The target was a PqqD family protein from an Alphaproteobacteria bacterium. The site was a helical face with small residues at its center and acidic ones toward its ends, flanked by the N-terminus and a short strand.

Target sequence: MKPETRYKLDTKALTFEKFDDELIVINLARGTYSSLTGGAPAIFDLLAEARSATDIARLFGFDPDKSLERVSEIAAFLHLLVDNGFVGCVADGPSSPPPPNPFAWSEPAIEVFHDLSDLMKLDPIHEVDAEAGWPTKPQ

The binder was a nanobody with this starting sequence: QVQLVESGGGLVQVGGSLRLSCVVSGSISRIYLIGWYRQAPGKRREMVADILKDGDTLYAGSVKGRFTISRDNAKKTSYLQMNNVKPEDTGVYYCRLLSTRSYWGQGTQVTVSS

The two are predicted to dock like this:
């Protein structure tokens, strides 16, 4: 992954909701349920527009040429987001302007739960529609 | 769980070479970054080199051209080849990995003598 490669949320498959310091993301196409904490919700929000690891580092107030460790950390997290189906690589296009204030940096963290798929197989009658918060047995 | 074990540290003469290894063990999801950091006495821990999941590398300016980071994904091992070492390379070298969160090793001592 090159630090200038730009990524954008693939929102067609995602449902998400924010709770103070935590972002809950449901990916129905993958059957996953994820909890994003630390710096992860802020990075997720920034990816509403196409952005690179270098872009994101700048938006957190770092100089990408001097804070190489921050660029590496963001790039690794973007790779994780690609693997989990949250973002796709975007061809060149106009960059969105940065927000007026830099974000406070915190190390991003995620917890991915695959239990929704396993739970659905074992007891589909008690399946919960995490997007709607309802059991999915009838429709 | 997850353990990072560094090895290969020791005494090395100025201008010499040393190879550090970091073995990752335990049940861990996909690794997105393995890196090496170092801490000299009385100084803050600093980044030395990172290697990302796709093989891309980043180096601190002080080691670029002298050190090479690599990884063997099958063995879950990272290597730091240290060539043409200098006295300022003396310190404790820590392995770090990023998966869903960050993990650190306990470190291995490297001492560069004249």
């Amino acid at each position: 992954m090159k630090p200038e490669t730009r990524y954008k949320l693939d929102t067609k498959a995602l449902t998400f909701e924010k709770f103070d310091d935590e972002l809950i993301v449901i990916n129905l196409a993958r059957g996953t349920y994820s909890s994003l904490t630390g710096g992860a919700p802020a990075i997720f929000d920034l990816l509403a527009e196409a952005r690179s690891a270098t872009d994101i580092a700048r938006l957190f107030g770092f100089d990408p040429d001097k804070s190489l460790e921050r660029v590496s950390e963001i790039a690794a997290f973007l790779h994780l987001l690609v693997d989990n189906g949250f973002v796709g690589c975007v061809a060149d296009g106009p960059s969105s302007p940065p927000p007026p204030n830099p974000f406070a940096w915190s190390e991003p963290a995620i917890e991915v739960f695959h239990d929704l798929s396993d739970l659905m197989k074992l007891d589909p009658i008690h399946e919960v529609d995490a997007e709607a918060g309802w059991p999915t047995k009838p429709q | 769980q997850v353990q990072l074990v560094e090895s290969g540290g020791g005494l090395v003469q100025v201008g010499g070479s040393l190879r550090l290894s970091c073995v990752v063990s335990g049940s861990i999801s996909r690794i997105y970054l393995i890196g090496w950091y170092r801490q000299a006495p009385g100084k803050r821990r600093e980044m030395v080199a990172d290697i990302l999941k796709d093989g891309d590398t980043l180096y601190a300016g002080s080691v670029k051209g002298r050190f090479t980071i690599s990884r063997d994904n099958a063995k879950k091992t990272s290597y730091l080849q240290m060539n043409n070492v200098k006295p300022e390379d003396t310190g404790v070298y820590y392995c770090r990995l990023l998966s869903t969160r960050s993990y650190w090793g306990q470190g291995t001592q490297v001492t560069v003598s004249s």

All structures and effects described here are predictions, and none was checked by experiment. Each candidate was compared with the parent, meaning the best design so far.

At the start, the nanobody's CDR1 lay across the target helix from S72 to D83, and CDR2 reached from that helix to target M1. CDR3 met target E73 and E107 and made a backbone hydrogen bond to the strand at I110.

The first candidate combined L33K, L52R and D54Q. Binder L33 had touched target S72 and A76, L52 had touched A76, and D54 had contacted H79 and hydrogen-bonded to the M1 backbone. The set was predicted to be severely damaging, and no reliable pose emerged. Long, charged side chains probably suited the small, nonpolar A76 poorly.

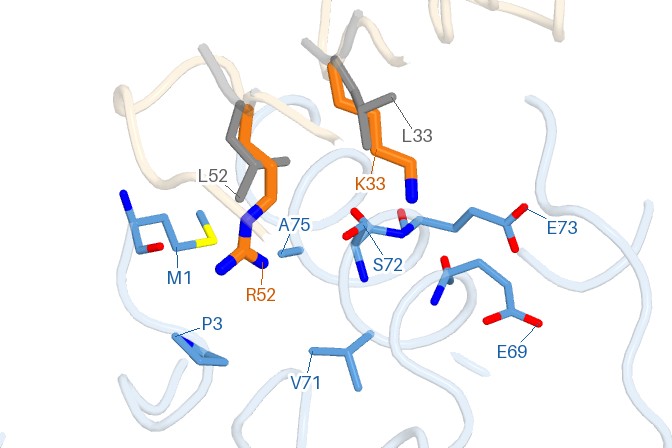
L52R and L33K are overlaid on the parent's pose near target S72 and E73, with old side chains gray, new ones orange and target residues blue. Here and below, any dashes link polar atoms that lie close in one sampled model; some don't hold up in repeat predictions, and the text doesn't count them.

Next came D56M and L58I. The aspartate had hydrogen-bonded to the backbone of target M1, and the leucine had rested on L68. The pair was predicted to be advantageous and became the parent. M56 now lay against target P3, while I58 reached S72 as well as L68, suggesting that added packing outweighed the lost hydrogen bond.

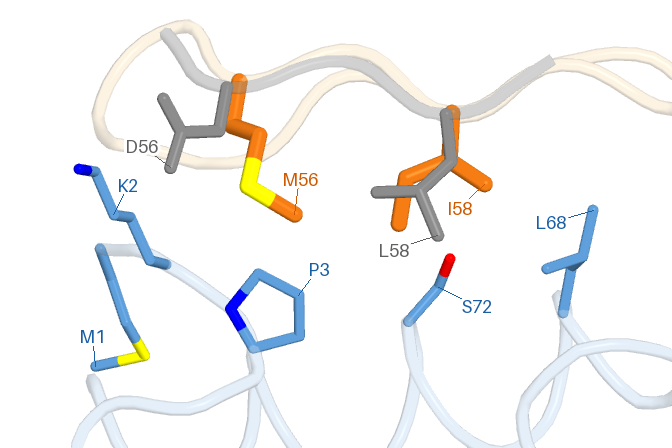
L58I and D56M are shown with target M1, P3, L68 and S72.

S102H replaced a serine that hydrogen-bonded to target E107. It was predicted to be damaging. Histidine leaned on target E73 and E107 without that bond, so the small hydroxyl was probably the better partner for the carboxylate.

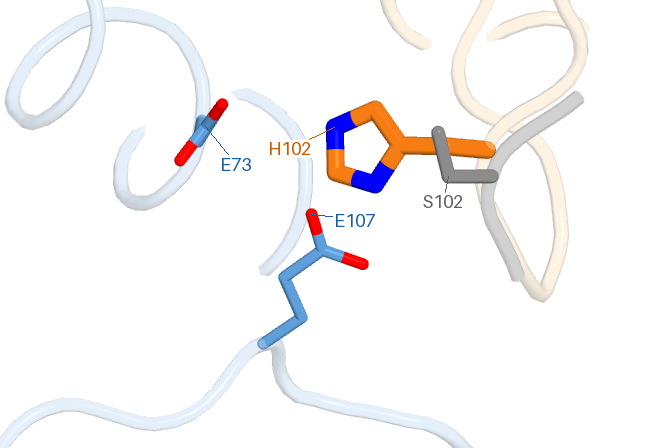
S102H is shown beside target E73 and E107.

Y32H was paired with D54E. The tyrosine had spanned target A76, H79, L80 and D83, hydrogen-bonding to the last, while the aspartate met M1 and H79. The pair was predicted to be highly damaging and left the binding pose uncertain. Histidine may have been too short to cover the same stretch of helix.

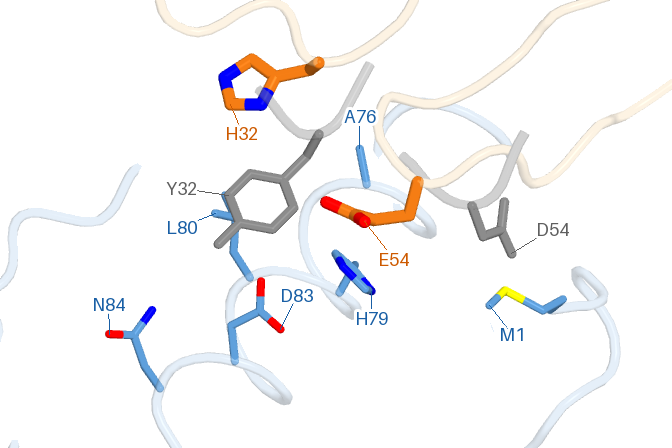
Y32H and D54E appear with target M1, H79, L80 and D83.

L33I, D50E and L98I altered residues that respectively touched target S72 and A76, hydrogen-bonded to S72, and rested on E73. Though chemically conservative, they were predicted to be severely damaging. With no dependable pose, contacts could not explain why.

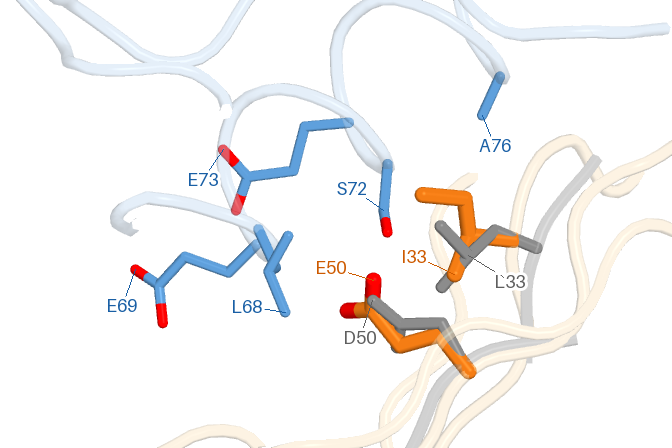
L33I and D50E are overlaid on the parent's pose near target S72 and A76.

Y32S and L98W shrank the tyrosine spanning target A76 to D83 and enlarged the leucine beside E73. The prediction was strongly damaging. W98 reached widely, including to target F77, L80 and I110, and hydrogen-bonded to the P108 backbone, but S32 kept only A76. The new contacts apparently could not compensate for the missing tyrosine, though tryptophan may have carried its own cost.

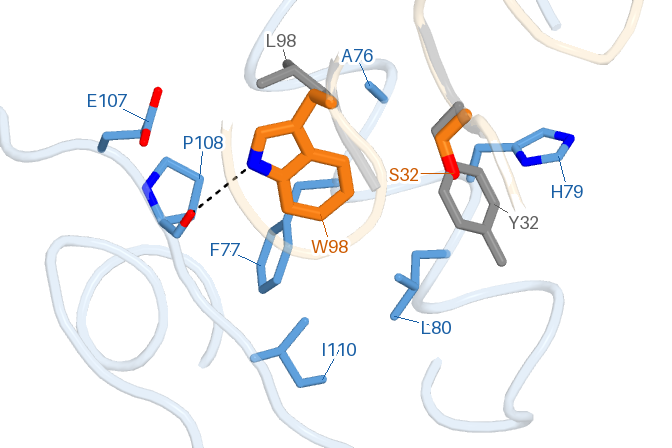
L98W and Y32S appear among target A76, F77, L80, P108 and I110.

L33Q and R96T replaced the leucine on target S72 and A76 and the arginine that formed salt bridges with E73 and E107. Together they were predicted to be very damaging, and the complex could not be placed reliably. Removing a positive charge between two glutamates was a plausible cause, as was putting an amide against alanine.

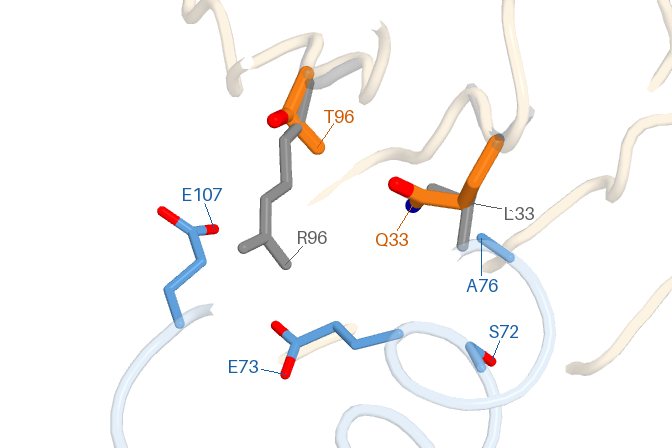
L33Q and R96T are superimposed on the parent's pose with target S72, E73, A76 and E107.

I58F changed only the isoleucine touching target L68 and S72. It was predicted to be advantageous and was carried forward. The ring kept both contacts and added target P3 and V71, probably filling the nonpolar space between the N-terminus and the helix more completely.

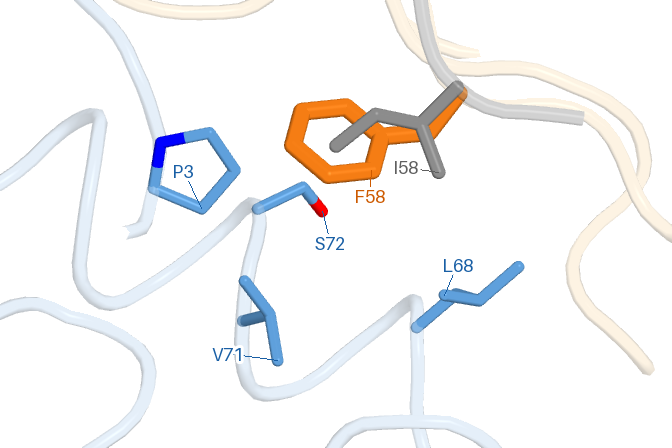
I58F is shown with target P3, L68, V71 and S72.

Y32L, K53V and M56F followed. In the parent, Y32 spanned the target helix, K53 formed a salt bridge with target D83, and M56 touched K2 and P3. The combination was predicted to be severely damaging. L32 retained only target L80, V53 met H79, and F56 covered M1 through P3. Binder T100 also lost its hold on target I110. Giving up two polar links to D83 and the strand contact likely outweighed any added packing.

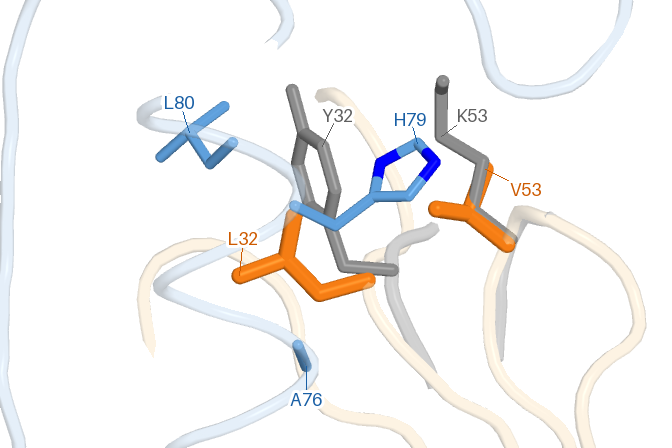
Y32L and K53V appear near target A76, H79 and L80, with the parent overlaid on the new pose.

Another candidate carried L33W, D54K and Y59F. The leucine had sat on target S72 and A76, the aspartate had met M1 and H79, and the tyrosine had only grazed L68. These changes were predicted to be highly damaging and gave no trustworthy pose. Tryptophan may have been too bulky so close to the helix, although the charge reversal could also have mattered.

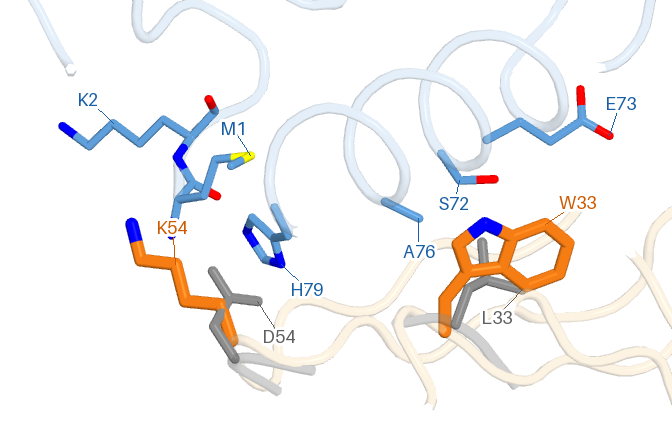
L33W and D54K are overlaid on the parent's pose near target M1, S72, A76 and H79.

K53G, M56D and F58L replaced the lysine paired with target D83, the methionine on K2 and P3, and the ring between P3 and the helix. The outcome was predicted to be strongly damaging. G53 made no lasting contact, D56 and L58 merely brushed the target, and neighboring L52 and D54 lost their packing on target A76 and H79. CDR2 seemed to have loosened as a whole.

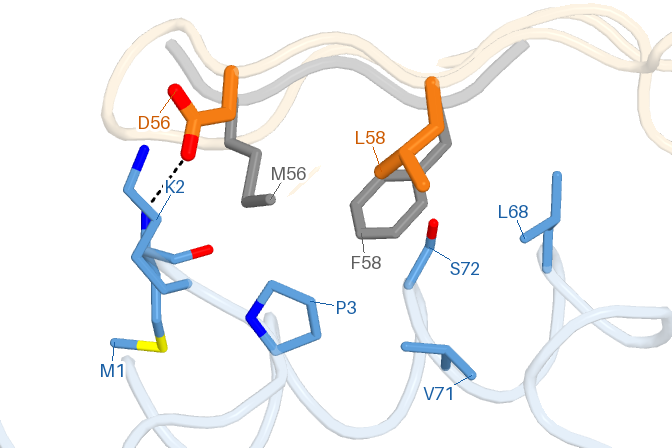
F58L and M56D are shown with target K2, P3, L68 and V71.

F58L was then tried alone, removing the ring that touched target P3, L68, V71 and S72. It was predicted to be damaging. Leucine kept only L68, and although binder L52 picked up target A75, the result supported the idea that position 58 needed more reach.

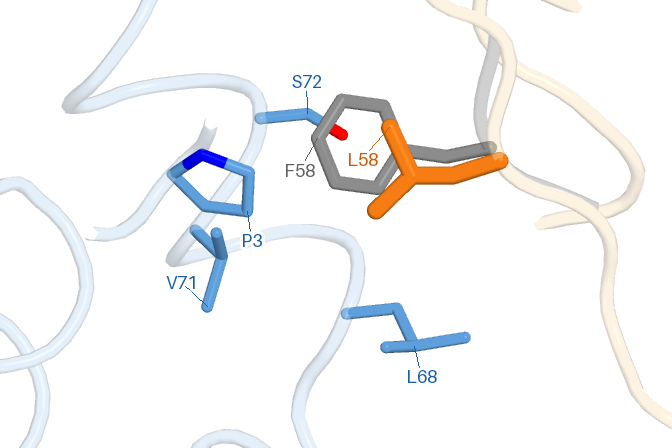
F58L appears beside target P3, L68, V71 and S72.

K53D, L98F and T100Q altered the lysine paired with target D83, the leucine on E73, and the threonine whose backbone bonded to I110. The trio was predicted to be advantageous and became the parent. D53 hydrogen-bonded to target H79, F98 settled against A76, F77 and L80, and Q100 preserved the backbone bond, while binder D54 and F58 shed some packing. Moving a hydrophobic side chain from a glutamate to a nonpolar patch plausibly helped, but no change was tested separately.

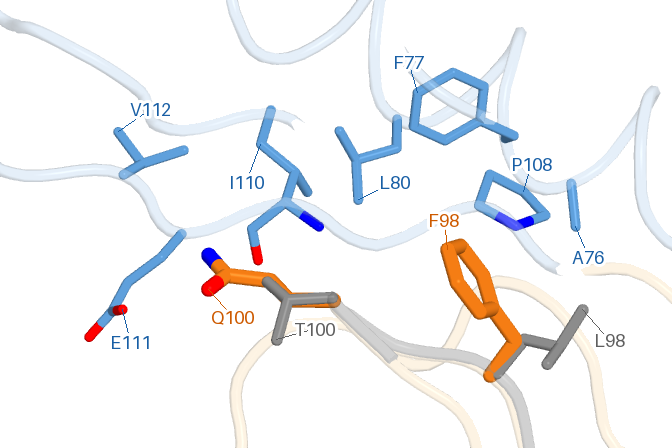
T100Q and L98F are shown with target A76, F77, L80 and I110.

Y32R, M56N and R96A replaced the tyrosine on the target helix, the methionine along M1 to P3, and the arginine bridging E73 and E107. They were predicted to be severely damaging, and no convincing pose was found. Disturbing three separate parts of the interface at once probably left too little to orient the nanobody.

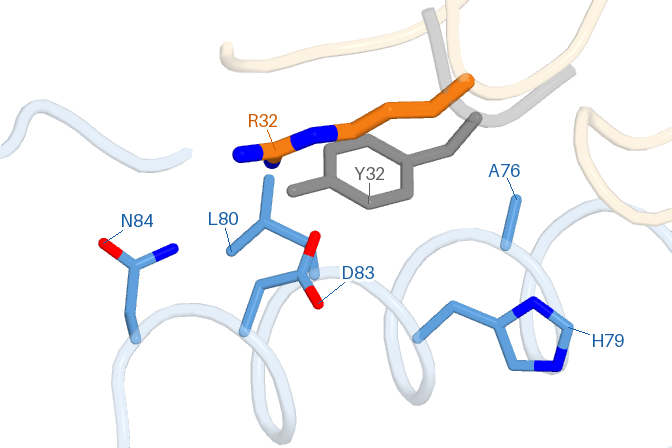
Y32R is overlaid on the parent's pose near target A76, H79, L80 and D83.

D50F and F98I exchanged the aspartate bonded to target S72 and the ring on A76, F77 and L80. This pair was predicted to be damaging. F50 touched target E69 and S72 without the hydrogen bond, and I98 reached only E73. Either loss could have been responsible, despite a new bond from binder Y37 to target E69.

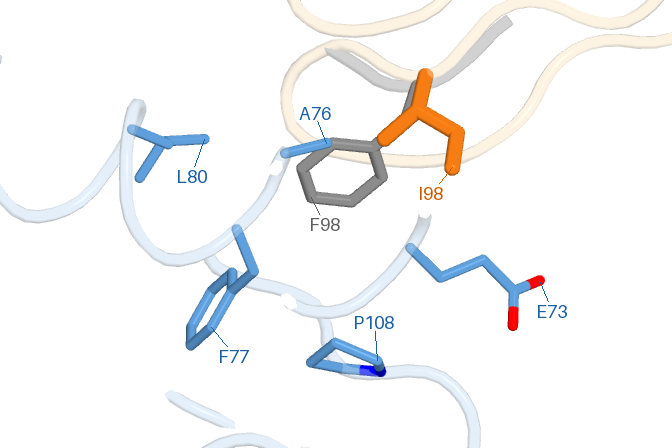
F98I appears with target E73, A76, F77 and L80.

D50S, on its own, shortened the residue that touched and hydrogen-bonded to target S72. It was predicted to be tolerated, with no clear gain, so the parent stayed. Serine kept the bond, binder Y37 bonded to target E69, and binder L33 shifted onto E73. Hydrogen bonding therefore seemed more relevant at position 50 than negative charge.

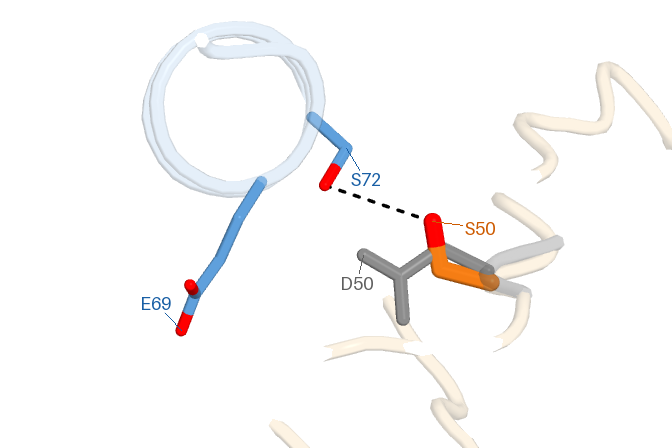
D50S is shown beside target E69 and S72.

L33H and D54I changed the leucine on target S72 and A76 and the aspartate bonded to the M1 backbone. The candidate was predicted to be damaging. H33 retained only target A76, while I54 lay against M1 and H79 with a side chain unable to hydrogen-bond. Reduced helix contact, the missing bond or both may have accounted for the decline.

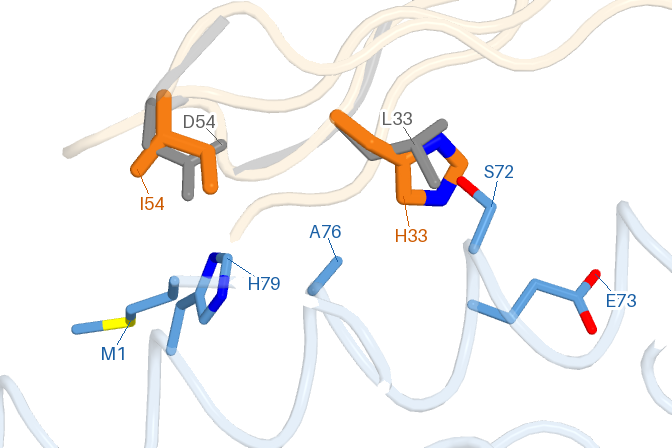
L33H and D54I appear with target M1, S72, A76 and H79.

F58M and Q100N replaced the ring, which in this parent touched target V71 and S72, and the glutamine on I110. They were predicted to be tolerated, leaving the design about level, and were not kept. M58 contacted target L68 and V71, while N100 preserved the backbone pairing and added hydrogen bonds to I110 and E111. Methionine may have been long enough to stand in for the ring, or the two changes may have offset each other.

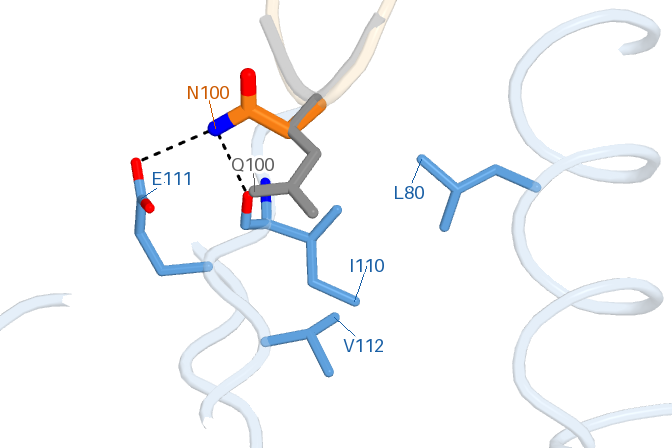
Q100N is shown with target I110, E111 and V112.

The best design overall carried K53D, D56M, L58F, L98F and T100Q. Together these were predicted to be strongly advantageous over the start, and the interface was modelled with confidence.

Final sequence: QVQLVESGGGLVQVGGSLRLSCVVSGSISRIYLIGWYRQAPGKRREMVADILDDGMTFYAGSVKGRFTISRDNAKKTSYLQMNNVKPEDTGVYYCRLFSQRSYWGQGTQVTVSS

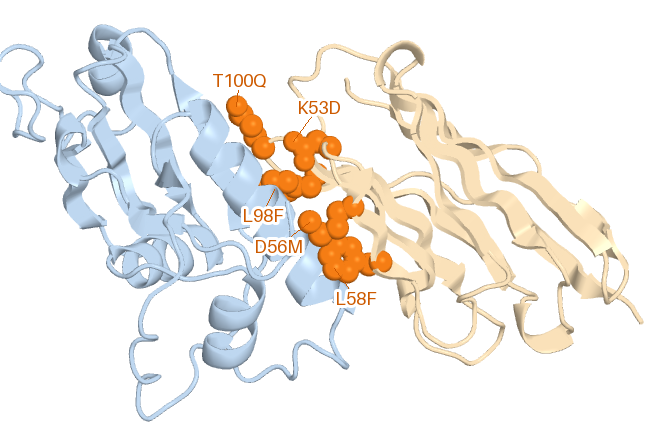
The final complex is shown with the target pale blue, the binder pale orange and the changed side chains as orange spheres.

The predictions favored a binder that kept Y32 across the target helix and bonded to D83, leucines at 33 and 52 against target A76, and R96 between target E73 and E107. These positions were only changed in combinations, so their individual importance remained an inference. Around that core, the favored side chains were large and hydrophobic: phenylalanine at 58 near target V71, which had the most direct support, methionine at 56 along the target's N-terminus, and phenylalanine at 98 on target A76, F77 and L80.

Small hydrogen-bonding residues were favored at binder positions 50, 53, 54 and 102, while position 100 bonded through its backbone and accepted several polar side chains. The predictions argued against replacing Y32 or R96, putting polar or bulky residues at 33, shrinking 58 to leucine, and trading the hydrogen bonds at 50, 54 or 102 for bulk.